Q: The target is ribosome maturation factor RimM from Syntrophus aciditrophicus: MKFFEIGEIVKSHGLKGRMKAKSYVENGEDLSSVHEAMIVKGKEEPRGYKVRKIVLHKTYFFLELETIDTVESADSLVGSTVLIPEDDRAALSGDEYYWRDLMGLQVVTEEGRFLGRIESIFPTGSNDVYVCAGGSREILLPAISDVILKIDLDKKEMVVRLLPGL

The starting minibinder is: QDPFENPFSVVRVNNESFEEFKENFLRFIREQGGLPGLSPERRRIAEGVLAVLPAREAAEAAR

In silico complex, binder last:
Amino acid sequence: MKFFEIGEIVKSHGLKGRMKAKSYVENGEDLSSVHEAMIVKGKEEPRGYKVRKIVLHKTYFFLELETIDTVESADSLVGSTVLIPEDDRAALSGDEYYWRDLMGLQVVTEEGRFLGRIESIFPTGSNDVYVCAGGSREILLPAISDVILKIDLDKKEMVVRLLPGL
Amino acid sequence: QDPFENPFSVVRVNNESFEEFKENFLRFIREQGGLPGLSPERRRIAEGVLAVLPAREAAEAAR
């Protein structure tokens, strides 16, 4: 199971073990689907907790964990990095993807010909360019529906159409 | 830490034509100050994209 860093606990908040964390995720992200968190402090053994509540406010989030219900227990976690399971990330619309999920995807044509893997993404503020490498040549794929036909994250596969000139 | 510090960075596959893509890409390059305004890695990728555009458009963007 993959885990992703979402923030760092900076202090306890209130008397019931609620914690304030500096957020690594951007404002507007939906964290309501987060049910588990891995807490890592320094070189200590990572520890898993069930999440009672997590609420994002701009550059911070407030976090309530099962079994962490006192100021003392919350204070013991200050300085810890908070990670969540991959499966608890919010669902995206059908034309949206998390950047990390696209990295390394196998790129094939409609006919099944291997072209390479997604090595990087070049942002332009409007239309990104996916850089496909590791095949016979580097291929630059505009992130538009005429070129990117299908993304299957379960199969780790991206199906593309090479337009004339690509 | 991993250079991808925000695991929730979102990208899109836009529903626009290749002609719209070309115009938006050229505008982006101009807004950066042309190719010289880009870091070496970004410049290399941009040059690769420009290589698939008509030569006239690519020359204007490279200024």
């Amino acid at each position: 199971m993959k885990f992703f860093e979402i923030g760092e606990i900076v202090k306890s908040h209130g008397l019931k073990g609620r914690m304030k964390a500096k957020s690594y995720v951007e404002n507007g992200e939906d964290l309501s689907s987060v049910h588990e968190a891995m807490i890592v402090k320094g070189k200590e053994e990572p520890r898993g907790y069930k999440v009672r509540k997590i609420v994002l406010h701009k550059t911070y989030f407030f976090l309530e964990l099962e079994t962490i219900d006192t100021v003392e227990s919350a204070d013991s976690l200050v300085g810890s990095t908070v990670l969540i399971p991959e499966d608890d990330r919010a669902a995206l619309s059908g034309d949206e993807y998390y950047w990390r999920d696209l990295m390394g995807l196998q790129v094939v044509t409609e006919e099944g010909r291997f072209l390479g893997r997604i090595e990087s993404i070049f942002p332009t503020g409007s239309n990104d360019v996916y850089v496909c490498a590791g095949g016979s040549r580097e291929i630059l794929l505009p992130a538009i529906s005429d070129v990117i036909l299908k993304i299957d994250l379960d199969k780790k596969e991206m199906v593309v159409r090479l337009l004339p000139g690509l | 830490q991993d250079p991808f510090e925000n695991p929730f960075s979102v990208v899109r596959v836009n529903n626009e034509s290749f002609e719209e893509f070309k115009e938006n890409f050229l505008r982006f390059i101009r807004e950066q100050g042309g190719l010289p305004g880009l870091s070496p890695e970004r410049r290399r990728i941009a040059e690769g994209v420009l290589a698939v555009l008509p030569a006239r458009e690519a020359a204007e963007a490279a200024r």

A: All structures and binding outcomes here are computed predictions, not measurements.

Q: The first step is P54A, at a binder proline in helix 2 with no steady target contact. What happens?

A: The mutation is predicted to stabilize the complex and joins the running best. Ala54 makes no steady contact either, but binder Asn24 replaces Asn14 in hydrogen bonding to target Asn127, and binder Arg56 engages target Pro164. Removing proline may let the helix settle better.

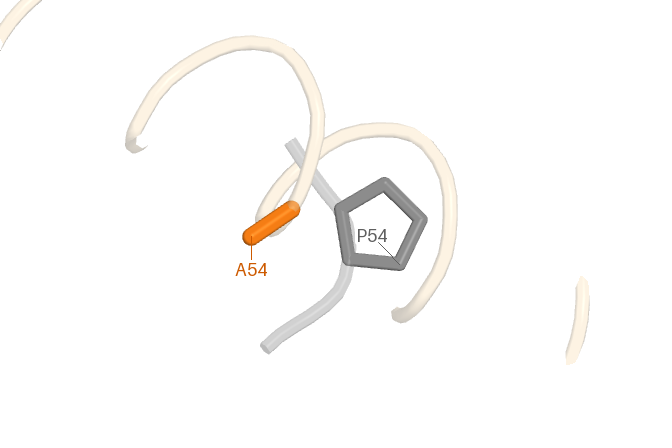
P54A, with the old side chain gray and the new orange; target residues, blue in other close-ups, are too distant to appear. Only one of the repeated predictions is pictured each time, with dashes for its possible hydrogen bonds; the text counts only contacts that most of the models share.

Q: What about F4L with F18Y? Binder Phe4 touches target Trp99, and binder Phe18 meets target Ile144 and Leu163.

A: Together they are predicted to destabilize the complex and are dropped. Leu4 adds target Met103, while Tyr18 loses Ile144. A hydroxyl may suit that nonpolar patch poorly, though either mutation could be responsible.

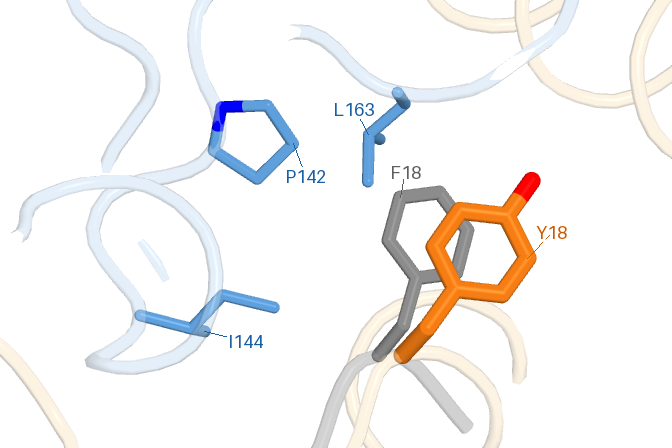
F18Y beside target Pro142, Ile144 and Leu163.

Q: And S17N, where a loop serine grazes target Ile144 and Asp146?

A: Predicted stability is about the same, so serine stays. Asparagine remains just as peripheral.

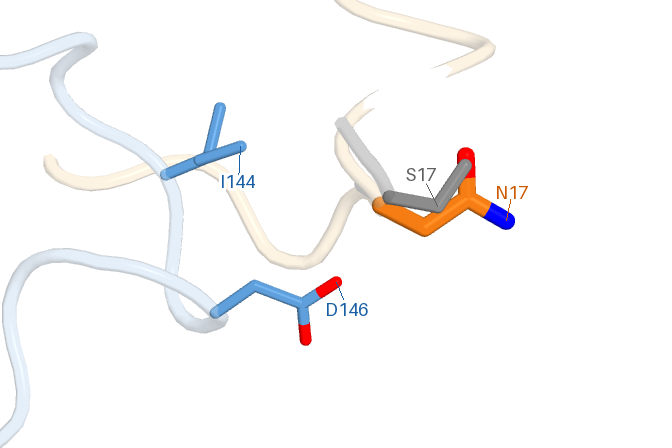
S17N near target Ile144 and Asp146.

Q: Binder Arg56 rests against target Pro164 and hydrogen bonds to its backbone. What does R56L do?

A: It is predicted to destabilize the complex and is discarded. Leucine still touches Pro164, but its side chain cannot hydrogen bond, which probably explains the loss.

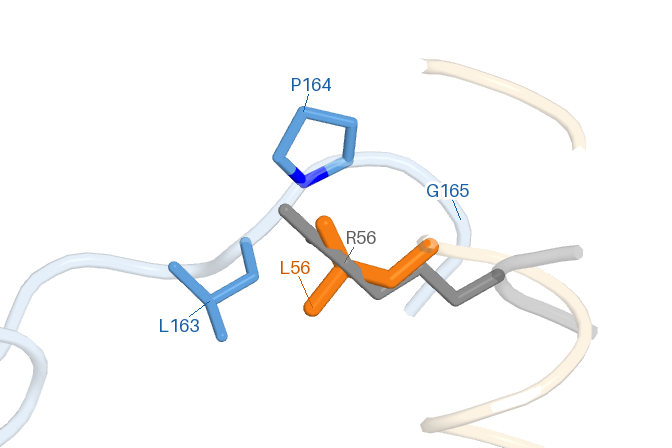
R56L with target Leu163, Pro164 and Gly165.

Q: Next come F8Q and V52G. The binder's loop residue Phe8 contacts target Phe4, Glu5, Ile6 and Val25, and its helical Val52 meets target Leu166.

A: Destabilization is predicted, so neither stays. Gln8 retains only target Phe4, Gly52 hardly reaches the target, and binder Arg56 loses its hydrogen bond. Reduced nonpolar contact or a looser helix could contribute.

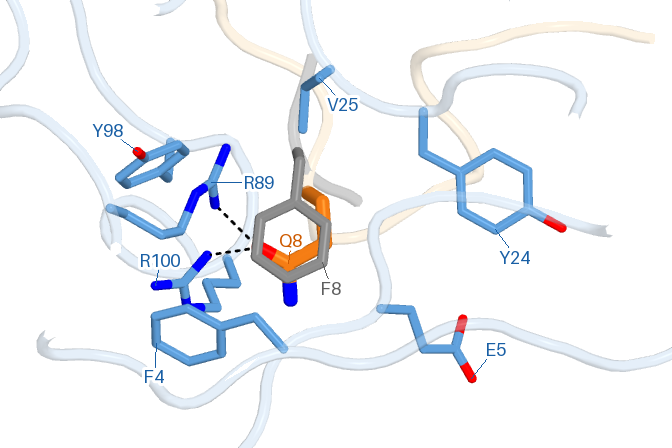
F8Q among target Phe4, Glu5, Val25 and Tyr98.

Q: How does N24Q fare, lengthening the helix 1 residue that bonds to target Asn127?

A: The prediction is essentially unchanged, and Asn24 remains. Glutamine keeps the bond, so either amide seems adequate.

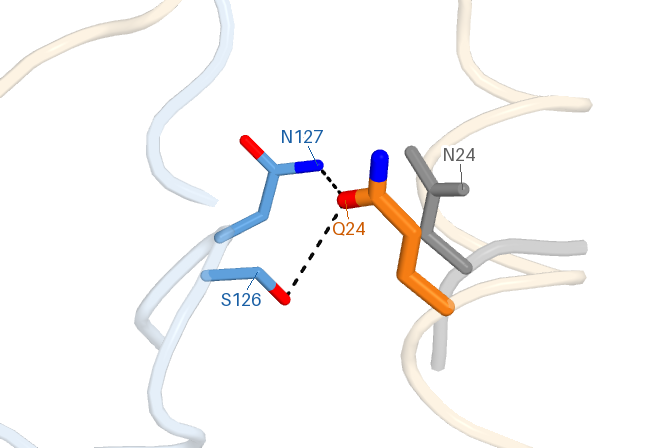
N24Q beside target Ser126 and Asn127.

Q: What of N6I with F21W? Binder Asn6 bonds to the backbone of target Tyr24 and Val25, while binder Phe21 nestles against target Asn127, Val129, Pro142 and Ile144.

A: This pair is predicted to destabilize the complex and is set aside. Trp21 keeps those contacts and adds bonds to the target backbone, but Ile6 loses the loop's bonds, and binder Asn24 loses its bond to Asn127. The losses may outweigh the gains.

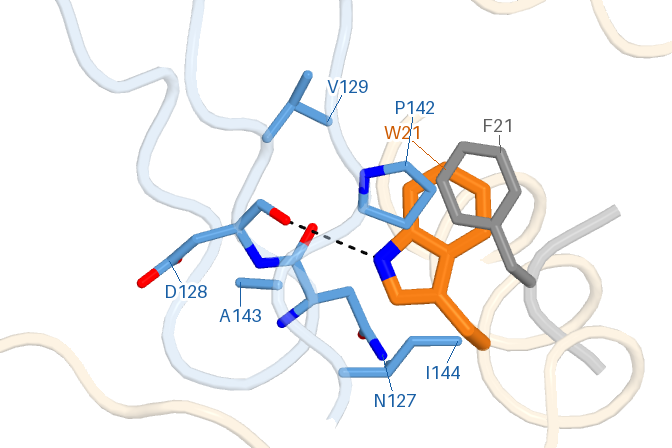
F21W with target Asn127, Asp128, Val129, Pro142 and Ile144.

Q: And F21I alone, at that same helix 1 site?

A: It is predicted to destabilize the complex severely, so Phe21 stays. No reliable bound arrangement emerges. Perhaps a smaller, branched side chain cannot fill the ring's place.

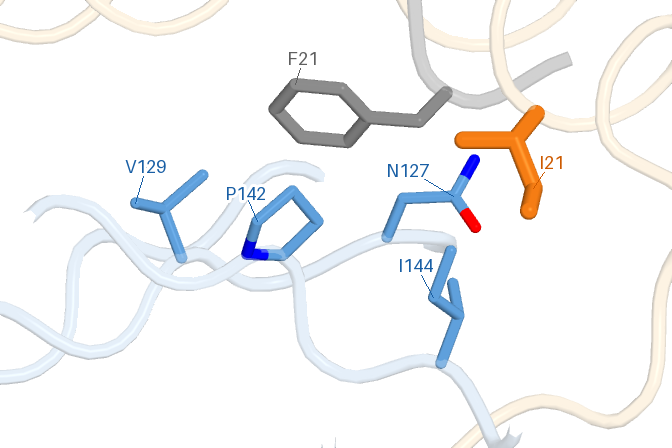
F21I with target Asn127, Val129, Pro142 and Ile144.

Q: N6Y comes with F28S. Besides the binder's backbone-bonding Asn6, this changes Phe28, which lies against target Phe122 and Thr124.

A: The predicted complex is less stable, and both are dropped. Tyr6 touches target Tyr24 without hydrogen bonding, while Ser28 bonds to the Thr124 backbone but leaves Phe122. Lost loop bonds and lost aromatic packing are both plausible causes.

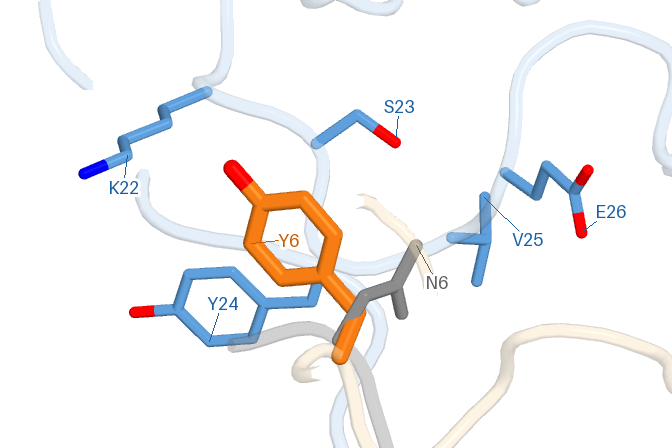
N6Y near target Tyr24, Val25 and Glu26.

Q: The binder's loop residue Asn15 hydrogen bonds to target Ser145. What follows from N15T?

A: Predicted destabilization, leaving the running best as it is. Threonine only brushes Ser145, perhaps because its hydroxyl has less reach, and binder Phe18 loses target Leu163.

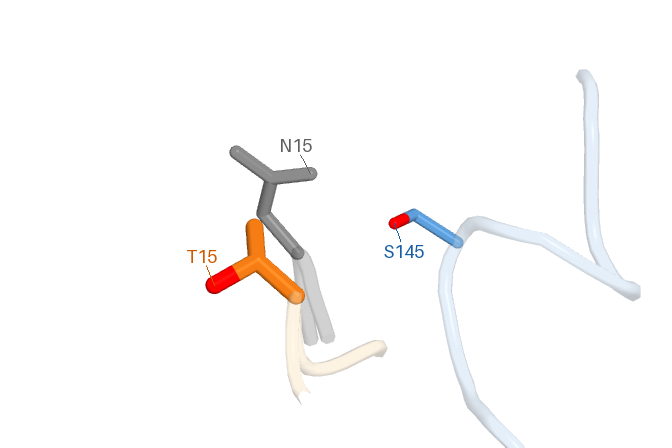
N15T beside target Ser145.

Q: What about G48L, where a helix 2 glycine scarcely meets target Leu140?

A: It is predicted to destabilize the complex and is not kept. Leucine gains contact with Leu140, but binder Arg56 loses target Pro164, and binder Val11 loses target Ile121. The added bulk may displace the helix.

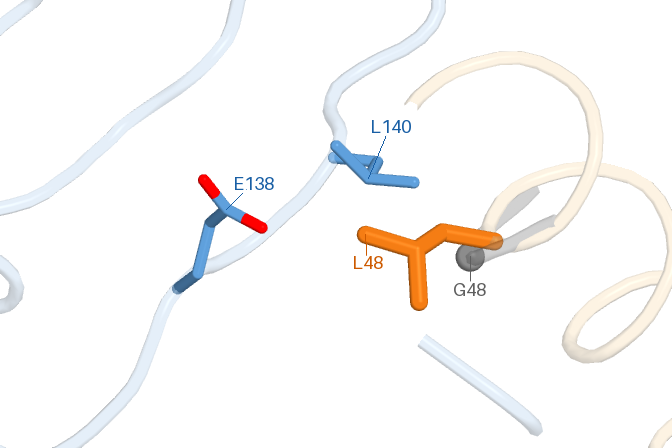
G48L near target Glu138 and Leu140.

Q: And G48T, at the same glycine?

A: Here the predicted destabilization is large, so Gly48 stays. Threonine also meets target Leu140 while binder Arg56 disengages. Its branching near the backbone may strain the helix, though the contacts do not explain the larger penalty.

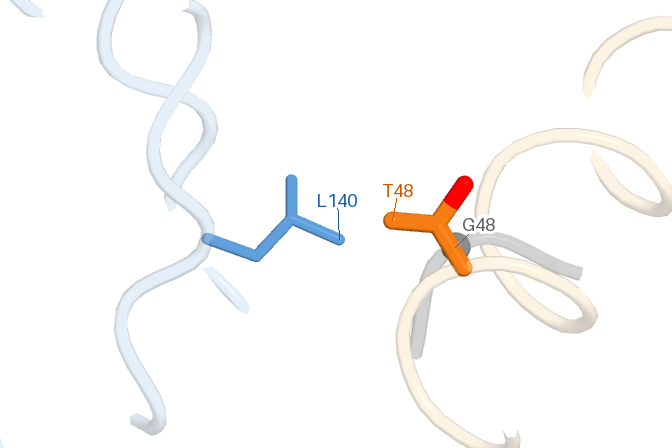
G48T beside target Leu140.

Q: Next are R12L and N24S. The binder's strand residue Arg12 forms a salt bridge with target Glu96, and its Asn24 bonds to target Asn127.

A: They are predicted to destabilize the complex greatly and are discarded. Leu12 touches Glu96 without pairing charges, Ser24 loses its bond, and binder Asn14 loses a backbone bond to target Ala143. These polar losses probably matter, but their shares are unclear.

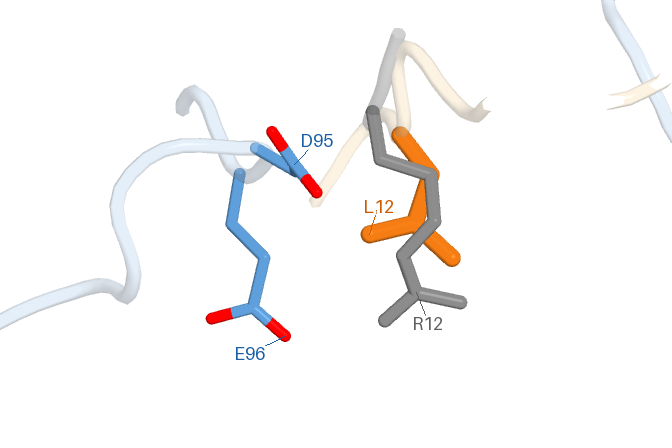
R12L with target Asp95 and Glu96.

Q: What about N14S with R56H? Binder Asn14 bonds to the backbone of target Ser126, Ala143 and Ser145, and binder Arg56 to that of target Pro164.

A: This step is predicted to stabilize the complex, and both mutations enter the running best. Ser14 trades Ser126 for target Asn127 and keeps the other bonds, while His56 preserves the Pro164 bond. Binder Asn15 loses its Ser145 bond. Smaller polar groups may fit better, but neither mutation can be credited alone.

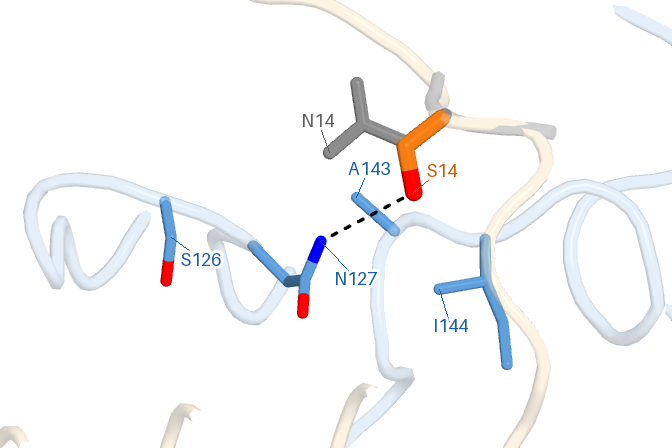
N14S among target Ser126, Asn127, Ala143 and Ile144.

Q: Binder Phe8 now touches target Phe4, Ile6, Val25 and Arg89. What does F8G do?

A: Predicted stability hardly moves, and Phe8 is retained. Glycine makes only glancing contacts, so the ring seems dispensable. That points toward V52G in the earlier pair, without proving it.

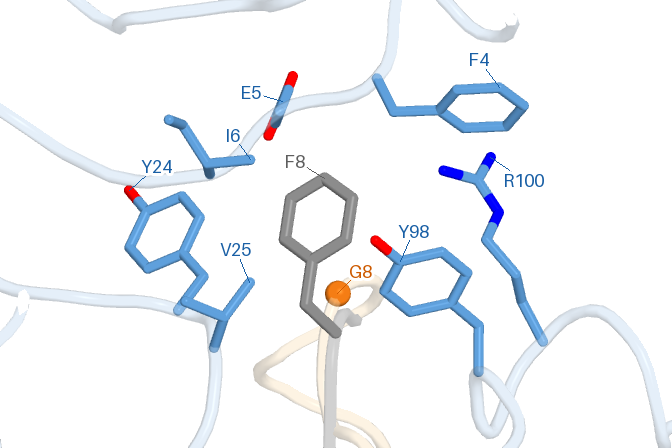
F8G near target Phe4, Ile6, Val25 and Tyr98.

Q: And N6M with E16Q? In the binder's loops, Asn6 bonds to the backbone of target Tyr24, and Glu16 to target Asn127.

A: The prediction is a destabilized complex, so neither is kept. Gln16 adds a bond to target Ser126, whereas Met6 touches Tyr24 without one. Losing that bond or the glutamate's charge could be the cost.

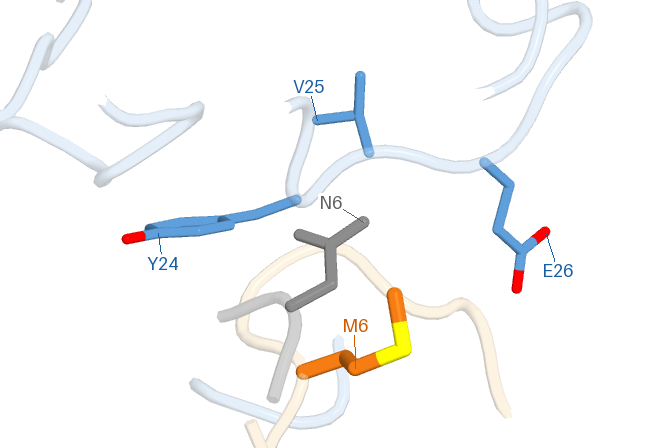
N6M beside target Tyr24, Val25 and Glu26.

Q: What does H56L do, replacing the histidine bonded to the backbone of target Pro164?

A: It is predicted to destabilize the complex sharply, and His56 stays. Leucine again keeps the contact but loses the bond, supporting the need for a hydrogen bond donor here.

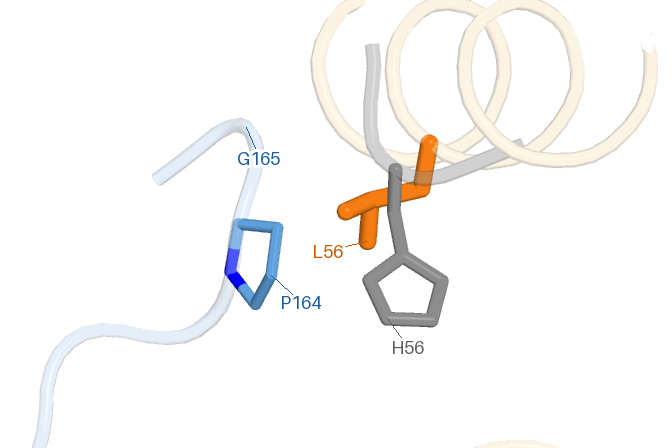
H56L with target Pro164 and Gly165.

Q: Which design is best overall?

A: The one carrying P54A, N14S and R56H, with a confidently modelled interface and a complex predicted to be far more stable than at the start: QDPFENPFSVVRVSNESFEEFKENFLRFIREQGGLPGLSPERRRIAEGVLAVLAAHEAAEAAR

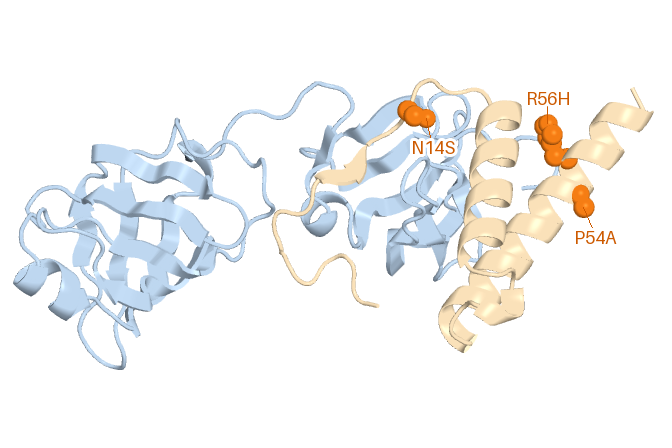
The final complex, with the target pale blue, the binder pale orange, and the side chains from P54A, N14S and R56H as orange spheres.

Q: What does this target want from a binder?

A: The predictions favor backbone pairing of binder Ser9, Val11 and Val13 with target Trp99, Tyr97 and Asp95, alongside a nonpolar helical face. That face uses binder Phe18, Phe21, Phe25, Phe28, Ile45, Val49 and Val52, with the clearest evidence for Phe21.

Around it, they favor a donor such as histidine or arginine at binder position 56, an amide at 24, a small polar residue at 14 and asparagine at 15. Binder Asn6 and Arg12 look worth keeping, though they change only in paired mutations, while positions 8 and 17 appear more tolerant. The predictions argue against proline at 54, bulk at 48 and trading hydrogen bonds for nonpolar contact alone.